# Recognition of a bacterial ribosome-associated protein by an antibody Fv

The starting design was an antibody Fv that sat against a bacterial ribosome-associated protein, where a helix gave way to loops. All structures and effects on binding described here came from computation, not experiment.

Target sequence: MEKIIELKDEFIRLDQALKRGDLVQSGGHAKLLIQEGQVLVNGEVEYRRGKKLLAGDRISLNGQELLIK

Starting design: VH: EVTLKESGPALVKPTQTLTLTCTFSGFSLSTSPNFVGWIRQPPGKALEWLANIYSQDAKAYNPSLKNRLTISKDTSKNQVVLTMTNMDPVDTATYYCARGVMPAFDVWGQGTMVTVSS VL: DIQMTQSPSSLSASVGDRVTITCLASEDIDNQLAWYQQKPGKAPKLLIYAASSLQSGVPSRFSGSGSGTDYTLTISSLQPEDFATYYCQQSYSLPVTFGGGTKVEIK

The predicted pose of the binder on its target:
Amino acid sequence: MEKIIELKDEFIRLDQALKRGDLVQSGGHAKLLIQEGQVLVNGEVEYRRGKKLLAGDRISLNGQELLIK
Amino acid sequence: EVTLKESGPALVKPTQTLTLTCTFSGFSLSTSPNFVGWIRQPPGKALEWLANIYSQDAKAYNPSLKNRLTISKDTSKNQVVLTMTNMDPVDTATYYCARGVMPAFDVWGQGTMVTVSS
Amino acid sequence: DIQMTQSPSSLSASVGDRVTITCLASEDIDNQLAWYQQKPGKAPKLLIYAASSLQSGVPSRFSGSGSGTDYTLTISSLQPEDFATYYCQQSYSLPVTFGGGTKVEIK
């Protein structure tokens, strides 16, 4: 199951993308999950909540995926 | 109480493959924020991170060693296994496994000394 | 890779002294820094996580501070049992990296 996140600007932060994709309840919830190593960006664990995501980036959390367009 | 214990050979010959097992208790790698990492320390030297394995089956490897390392888990046995190929005398170190919850290692095993020598 | 530079590499101090150890990251690590204590022949022990959070069971004489690239571990009143080597660690960006260590010797 994959959700599409459309960029409004040049990039979106990882924590913002998770919130906009409804994978987390809040920015604080996103921060916790990211810092616990539960979030993958392009198949690799990402610890930076402010990681800049560009078109084509894929995010995974608990088997749910986001594609940035 | 969270505990971890490393097991494996004390002596390995150059070019052989090292297999280390971390047996842990007091937490699970099937769910929740726990992860297990491997860290080594050559005698008298600083700590070096090797690999992590997470509850969601993600893995992370030190890129300087990535082609030599494989990490896996068996959550039903509370075990993590690290395999390191093509051992060399410079790989002589104490090898630790450790539990993390935040990106810090809050409980460590006692470590196991591995000597790589002809 | 993020380099962690610890200073000093060693120090000697008396019981009761205030001891400060610094850790400099090669780039901003957003407080994702831990401090460990290691005694000879033993595994490291976590003291501080998230730059300033004291791990459970660690004496309150240990504290962490700093932000960005500059981080400090402080022992407010050195005790005989604090003879050890101390390491900082970042996990802001993989690979996880450690400082070179600071050996604290009691005069």

Binder residues carry the prefix HC (heavy chain) or LC (light chain), and numbering is sequential along each chain. From the heavy chain, HC Pro33 lay against target Glu36, and HC Gln56 hydrogen-bonded to the backbone of target Gly37. HC Tyr54 covered target Gly37, Val45 and Tyr47, forming a hydrogen bond to the last. From the light chain, LC Leu94 also rested on target Tyr47, and LC Tyr92 on target Arg48. Each mutant was compared with the parent, meaning the best design up to that point.

## 1. LC Gln32Met and LC Ser91Gly

The mutant carrying LC Gln32Met and LC Ser91Gly was predicted to associate with the target about as readily as the parent. In CDR-L1, the glutamine had only grazed target Gln35 and Tyr47, whereas methionine settled against Gln35. In CDR-L3, glycine remained as marginal to target Tyr47 as serine had been. The added packing brought no net advantage, and neither mutation was kept.

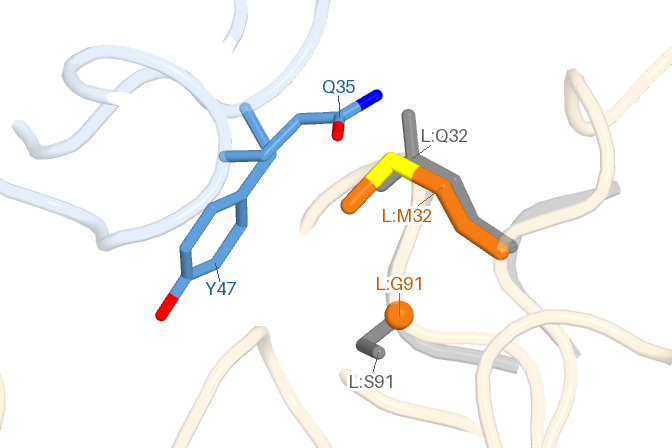
LC Gln32Met and LC Ser91Gly near target Gln35 and Tyr47, with old side chains gray, new ones orange and target residues blue. Each close-up shows one of several predicted models, with close polar atoms joined by dashes; a bond that most other predictions lack is treated as absent in the text.

## 2. LC Leu94Ser

LC Leu94Ser was expected to lower affinity for the target. Leucine had given CDR-L3 a nonpolar surface against target Tyr47, and the mutant could not be placed reliably on the target. A short, polar serine probably made a poor cover for an aromatic ring. Leucine was retained.

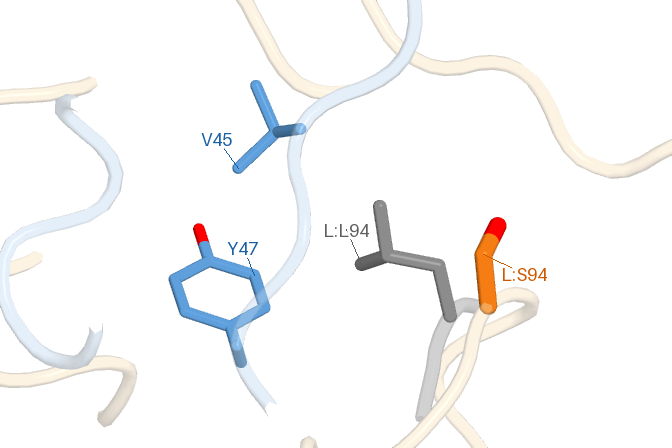
LC Leu94Ser beside target Val45 and Tyr47.

## 3. HC Phe35Val and HC Tyr54Arg

Should the binder carry HC Phe35Val and HC Tyr54Arg, the prediction ran, its affinity would fall. The CDR-H1 phenylalanine had lightly touched target Glu36 and Tyr47, while the CDR-H2 tyrosine had supplied both packing and a hydrogen bond. No dependable binding geometry emerged. The loss of aromatic surface was a plausible cause, although the mutations could not be judged separately. The parent stood.

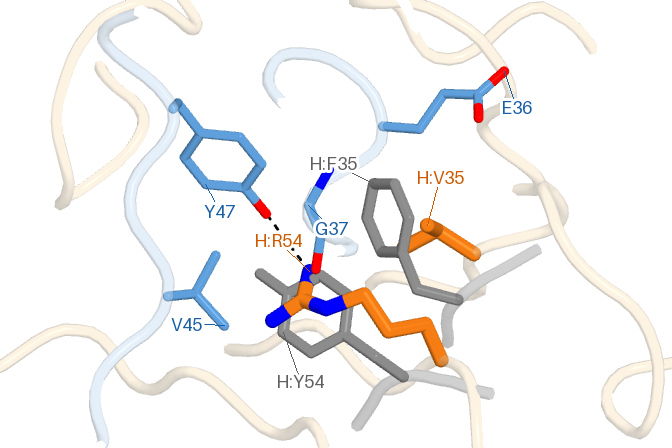
HC Tyr54Arg and HC Phe35Val with target Glu36, Gly37, Val45 and Tyr47.

## 4. HC Pro33Ser and LC Ser93Trp

With HC Pro33Ser and LC Ser93Trp, the binder was expected to bind less tightly. The first removed a rigid CDR-H1 ring that had rested on target Glu36. The second put a bulky indole where serine had skimmed target Arg48. The mutant's placement was uncertain, leaving both lost packing and new crowding as possible causes. Both mutations were discarded.

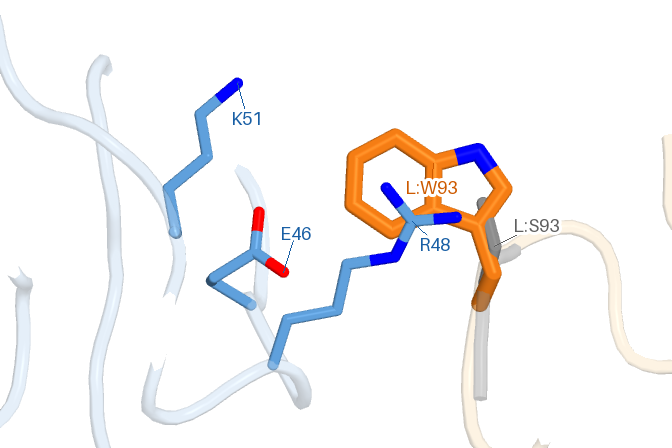
LC Ser93Trp with target Glu46, Arg48 and Lys51.

## 5. HC Pro103Thr and LC Ser91Gly

The mutant combining HC Pro103Thr and LC Ser91Gly was modelled as associating about as readily as the parent. Threonine in CDR-H3 packed against target Tyr47, where proline had made only glancing contact with that residue and Gln35. Elsewhere, HC Gln56 lost its hydrogen bond to the backbone of target Gly37. Gain and loss may have cancelled, and the parent was unchanged.

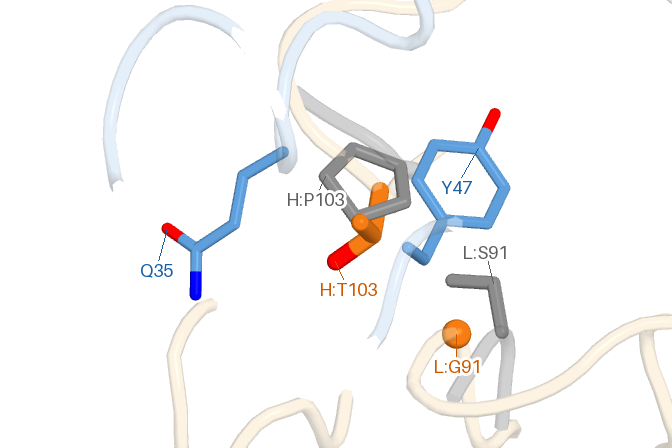
HC Pro103Thr and LC Ser91Gly near target Gln35 and Tyr47.

## 6. HC Gln56Tyr and HC Pro103Gly

Together, HC Gln56Tyr and HC Pro103Gly were expected to reduce affinity. Tyrosine replaced the glutamine that had bonded to the backbone of target Gly37, and glycine removed proline's restraint on CDR-H3. A lost bond or a looser loop could have been responsible, but the modelled complex was too uncertain to tell. Neither mutation was adopted.

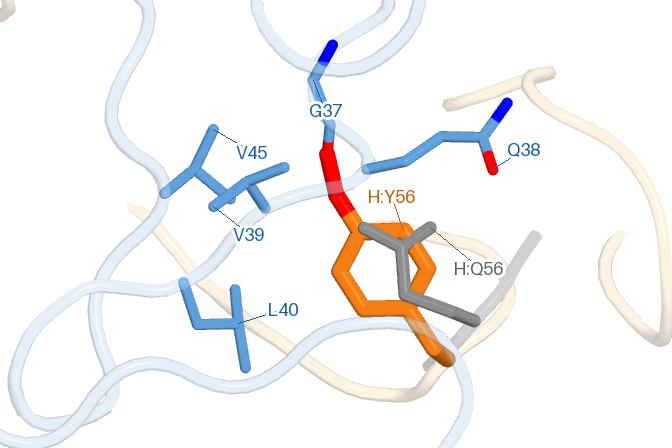
HC Gln56Tyr with target Gly37, Gln38, Val39, Leu40 and Val45.

## 7. HC Tyr54Ser

When the binder carried HC Tyr54Ser, its predicted affinity fell, and it had no well-defined position on the target. Serine preserved a hydroxyl but lacked the ring that had spanned target Gly37, Val45 and Tyr47. This single mutation suggested that tyrosine's reach and broad surface mattered, and tyrosine stayed.

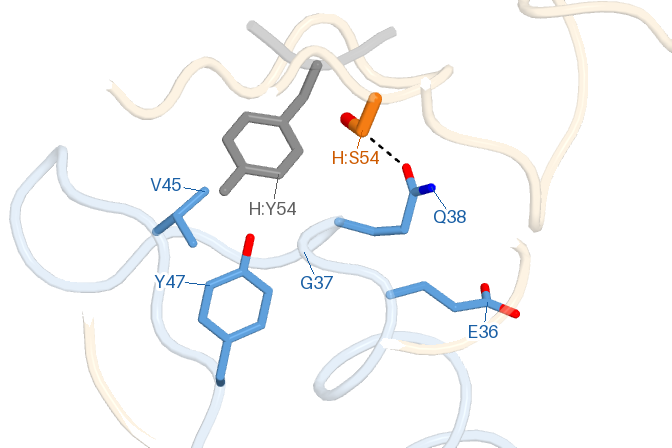
HC Tyr54Ser with target Glu36, Gly37, Gln38, Val45 and Tyr47.

## 8. HC Pro103Ile

With HC Pro103Ile, the binder was expected to bind about as tightly as before. Isoleucine pressed against target Gln35, which proline had only brushed, and LC Gln32 gained a hydrogen bond to the backbone of target Tyr47. As with threonine, new contacts gave no net benefit, perhaps because they came at the price of loop rigidity. Proline remained.

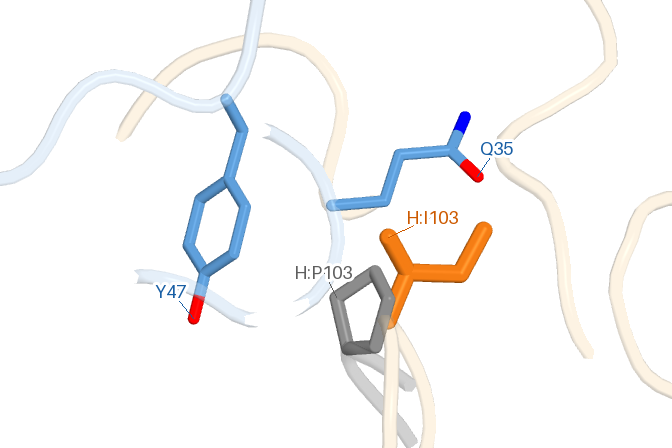
HC Pro103Ile beside target Gln35 and Tyr47.

## 9. LC Ser93Gln and LC Val96Phe

The mutant bearing LC Ser93Gln and LC Val96Phe, both in CDR-L3, was predicted to associate more readily than the parent. Glutamine, like serine, scarcely reached target Arg48. Phenylalanine, however, packed against target Tyr47, whereas valine had made no steady target contact. LC Gln32 also gained a hydrogen bond to that tyrosine's backbone. Aromatic packing was an attractive explanation, although neither mutation was tested alone. This mutant became the parent.

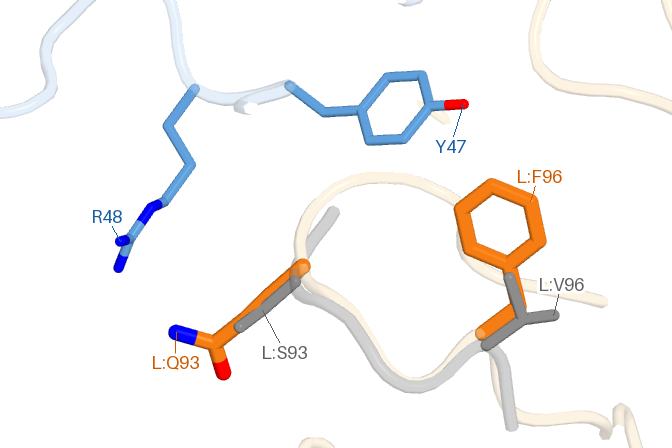
LC Ser93Gln and LC Val96Phe with target Tyr47 and Arg48.

## 10. HC Phe35Pro and HC Asn52Tyr

HC Phe35Pro and HC Asn52Tyr were expected to lower affinity sharply. Both original residues had bordered target Tyr47, with the phenylalanine also grazing Glu36, and the mutant yielded no trustworthy complex. Proline may have distorted the backbone of CDR-H1, or tyrosine may have overfilled the space beside CDR-H2. The pair was dropped.

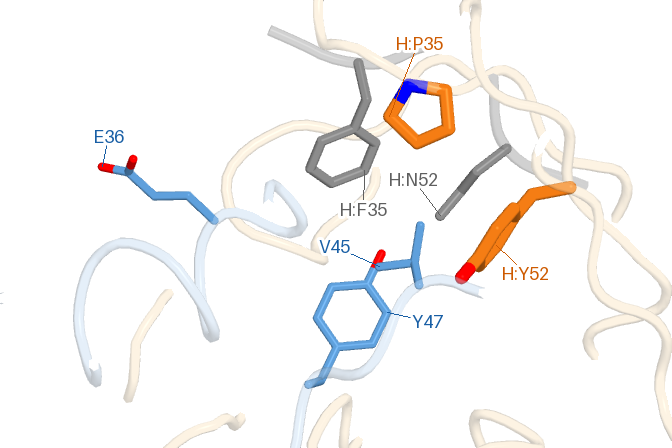
HC Asn52Tyr and HC Phe35Pro with target Glu36, Val45 and Tyr47.

## 11. HC Tyr54Val and LC Gln93Tyr

Were the binder to carry HC Tyr54Val and LC Gln93Tyr, the calculation indicated, its affinity would fall. Valine met target Gly37 but gave up tyrosine's packing on Val45 and Tyr47 and its hydrogen bond to the latter. HC Gln56 also lost its bond to the target backbone.

In exchange, LC Tyr93 packed against target Arg48, HC Phe35 against target Glu36 and HC Met102 against target Leu32, while HC Asn52 hydrogen-bonded to target Tyr47. These scattered gains apparently did not repay the losses in CDR-H2, and the parent was kept.

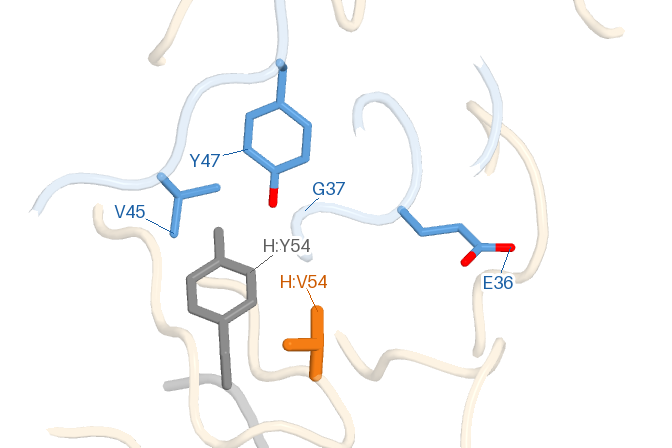
HC Tyr54Val with target Glu36, Gly37, Val45 and Tyr47.

## 12. HC Ser32Gly and LC Gln32Arg

With HC Ser32Gly and LC Gln32Arg, the binder was expected to hold the target less tightly. In this parent, the serine had packed against and hydrogen-bonded to target Gln38, which glycine hardly reached. The glutamine had bonded to target Gln35 and the backbone of Tyr47, but arginine preserved only the packing on Gln35. A new hydrogen bond from LC Gln93 to target Arg48 seemingly could not replace these polar pairings. Neither mutation was kept.

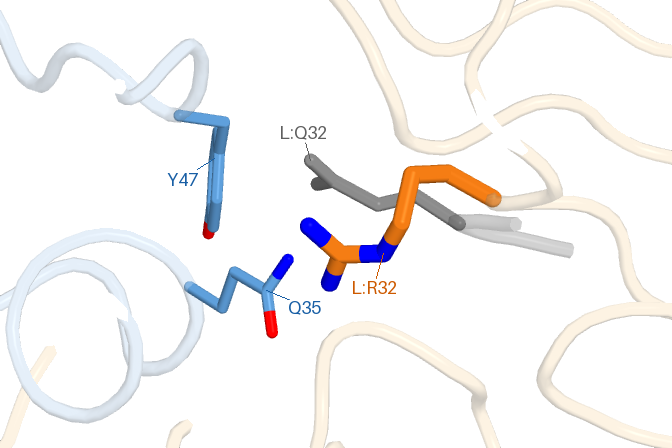
LC Gln32Arg beside target Gln35 and Tyr47.

## 13. HC Val101Lys and HC Ala104Gln

The mutant with HC Val101Lys and HC Ala104Gln, both in CDR-H3, was computed to associate more readily than the parent. The contacts did not explain this. Lysine, like valine, only skirted target Glu36, and neither alanine nor glutamine engaged the target steadily. Longer-range attraction between lysine and the glutamate was possible but unproven. Both mutations were carried forward.

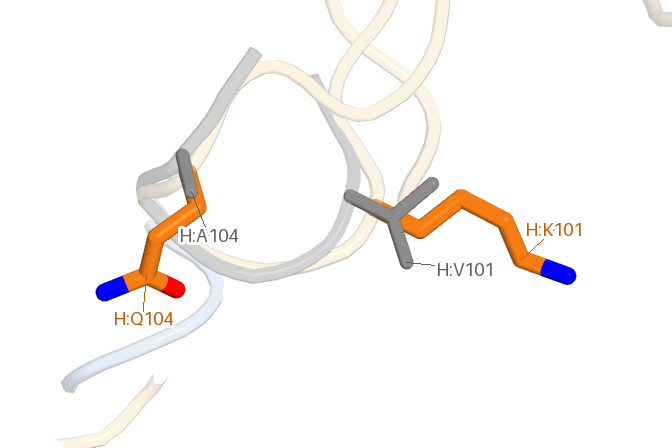
Close-up of HC Val101Lys and HC Ala104Gln.

## 14. LC Ser91Gly

LC Ser91Gly, now made alone, was expected to raise affinity greatly, and it entered the parent. Contacts again offered no explanation, since both residues lay at the fringe of target Tyr47. Removing the side chain may have let CDR-L3 settle around its neighbours, which now included LC Phe96. Mutants 1 and 5 had contained the same mutation without net benefit, so either their accompanying mutations masked its effect or it depended on the newer background.

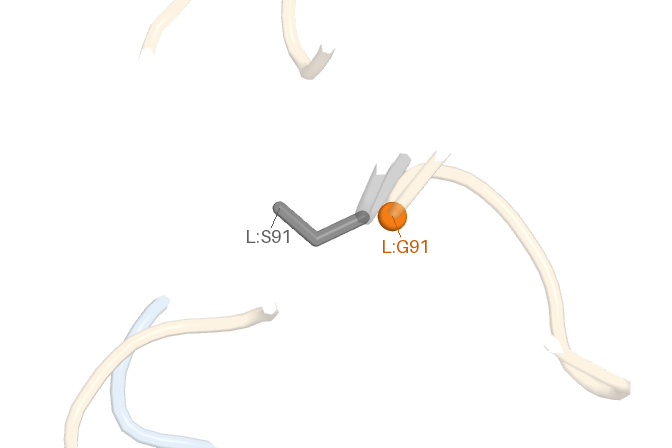
Close-up of LC Ser91Gly.

## 15. LC Tyr92His

When the binder carried LC Tyr92His, its predicted affinity held roughly steady. Histidine lay against target Arg48 as tyrosine had, suggesting that a smaller flat ring could serve there. LC Gln32 lost its hydrogen bond to target Gln35 at little apparent cost. The parent retained tyrosine.

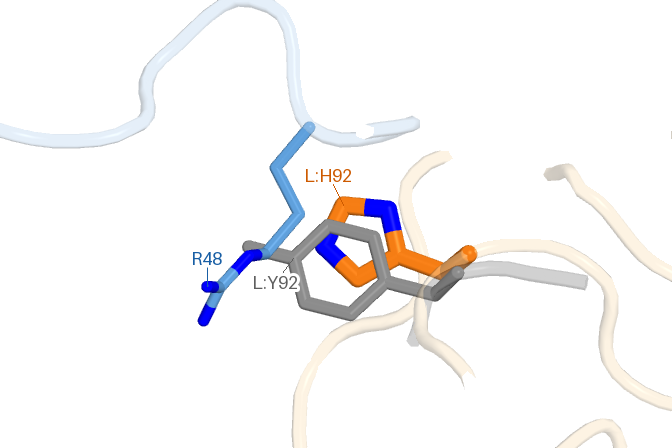
LC Tyr92His beside target Arg48.

## 16. LC Gly91Tyr

With LC Gly91Tyr, the binder was expected to bind far less tightly. Despite its size, tyrosine made only the same faint contact with target Tyr47, so direct contacts did not account for the loss. Glycine's advantage over both serine and tyrosine in this background pointed to limited room, or to a backbone shape that glycine adopted more easily. Glycine stayed.

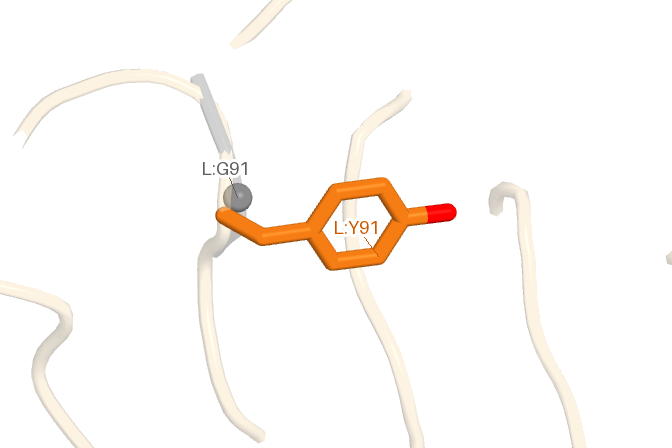
Close-up of LC Gly91Tyr.

## 17. HC Tyr54Asn

The HC Tyr54Asn mutant was predicted to associate much less readily than the parent. Asparagine formed a hydrogen bond to the backbone of target Gly37 but surrendered the packing on Val45 and the bond to Tyr47. Like valine, it appeared too short to engage those residues, and the mutation was not adopted.

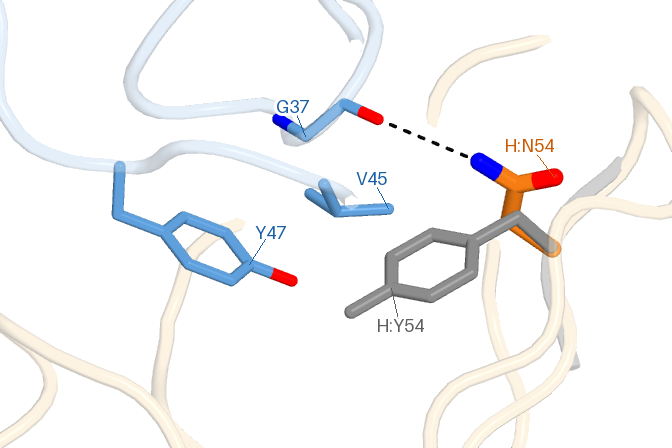
HC Tyr54Asn with target Gly37, Val45 and Tyr47.

## 18. HC Ala58Leu and HC Pro103Leu

HC Ala58Leu and HC Pro103Leu were expected to weaken affinity severely. The CDR-H2 alanine had sat at the edge of target Leu40 and Val45, while the proline by now packed against target Gln35 and Tyr47. The mutant could not be positioned with confidence. Either leucine might have crowded the interface, and their effects were not separable. The parent stood.

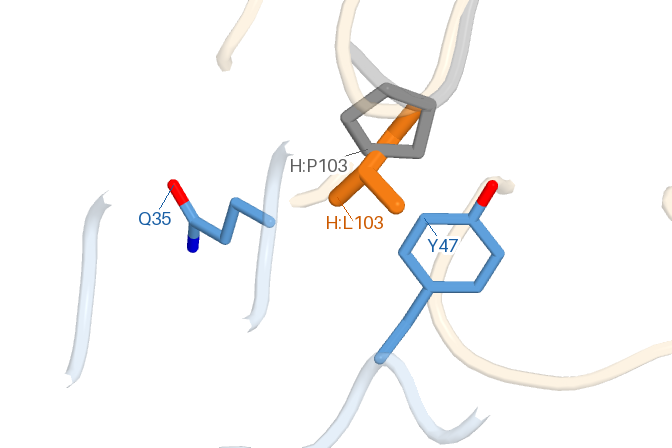
HC Pro103Leu, laid onto the parent's pose, with target Gln35 and Tyr47.

## The resulting design and the target's preferences

Mutant 14 ranked best overall and was predicted to bind far more tightly than the starting design, through a confidently modelled interface. It carried HC Val101Lys, HC Ala104Gln, LC Ser91Gly, LC Ser93Gln and LC Val96Phe.

Final design: VH: EVTLKESGPALVKPTQTLTLTCTFSGFSLSTSPNFVGWIRQPPGKALEWLANIYSQDAKAYNPSLKNRLTISKDTSKNQVVLTMTNMDPVDTATYYCARGKMPQFDVWGQGTMVTVSS VL: DIQMTQSPSSLSASVGDRVTITCLASEDIDNQLAWYQQKPGKAPKLLIYAASSLQSGVPSRFSGSGSGTDYTLTISSLQPEDFATYYCQQGYQLPFTFGGGTKVEIK

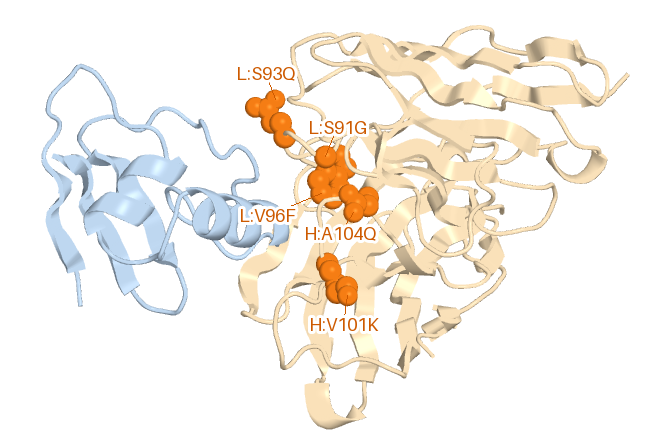
The whole final complex, with the target pale blue, the binder pale orange and side chains that differ from the start as orange spheres.

The predictions favored a binder that surrounded target Tyr47, with nonpolar packing from LC Leu94, LC Phe96 and HC Pro103 and a hydrogen bond from HC Tyr54, which also rested on target Val45. Along the target helix, HC Pro33, HC Met102 and HC Pro103 between them covered Gln35 and Glu36, and LC Gln32 offered Gln35 a neutral hydrogen-bonding partner. Target Arg48 accepted either a tyrosine or a histidine ring at LC position 92. Behind these contacts, the predictions favored glycine at LC position 91 in the final background, and HC Lys101 and HC Gln104 as a pair.

They disfavored every tested replacement of HC Tyr54, a small polar residue at LC position 94 and bulk at LC position 91. Paired mutations also argued, less directly, against disturbing CDR-H1, the other tested CDR-H2 positions or the hydrogen bonding of LC Gln32. Added contacts at the margins were a poor trade for a close fit around target Tyr47.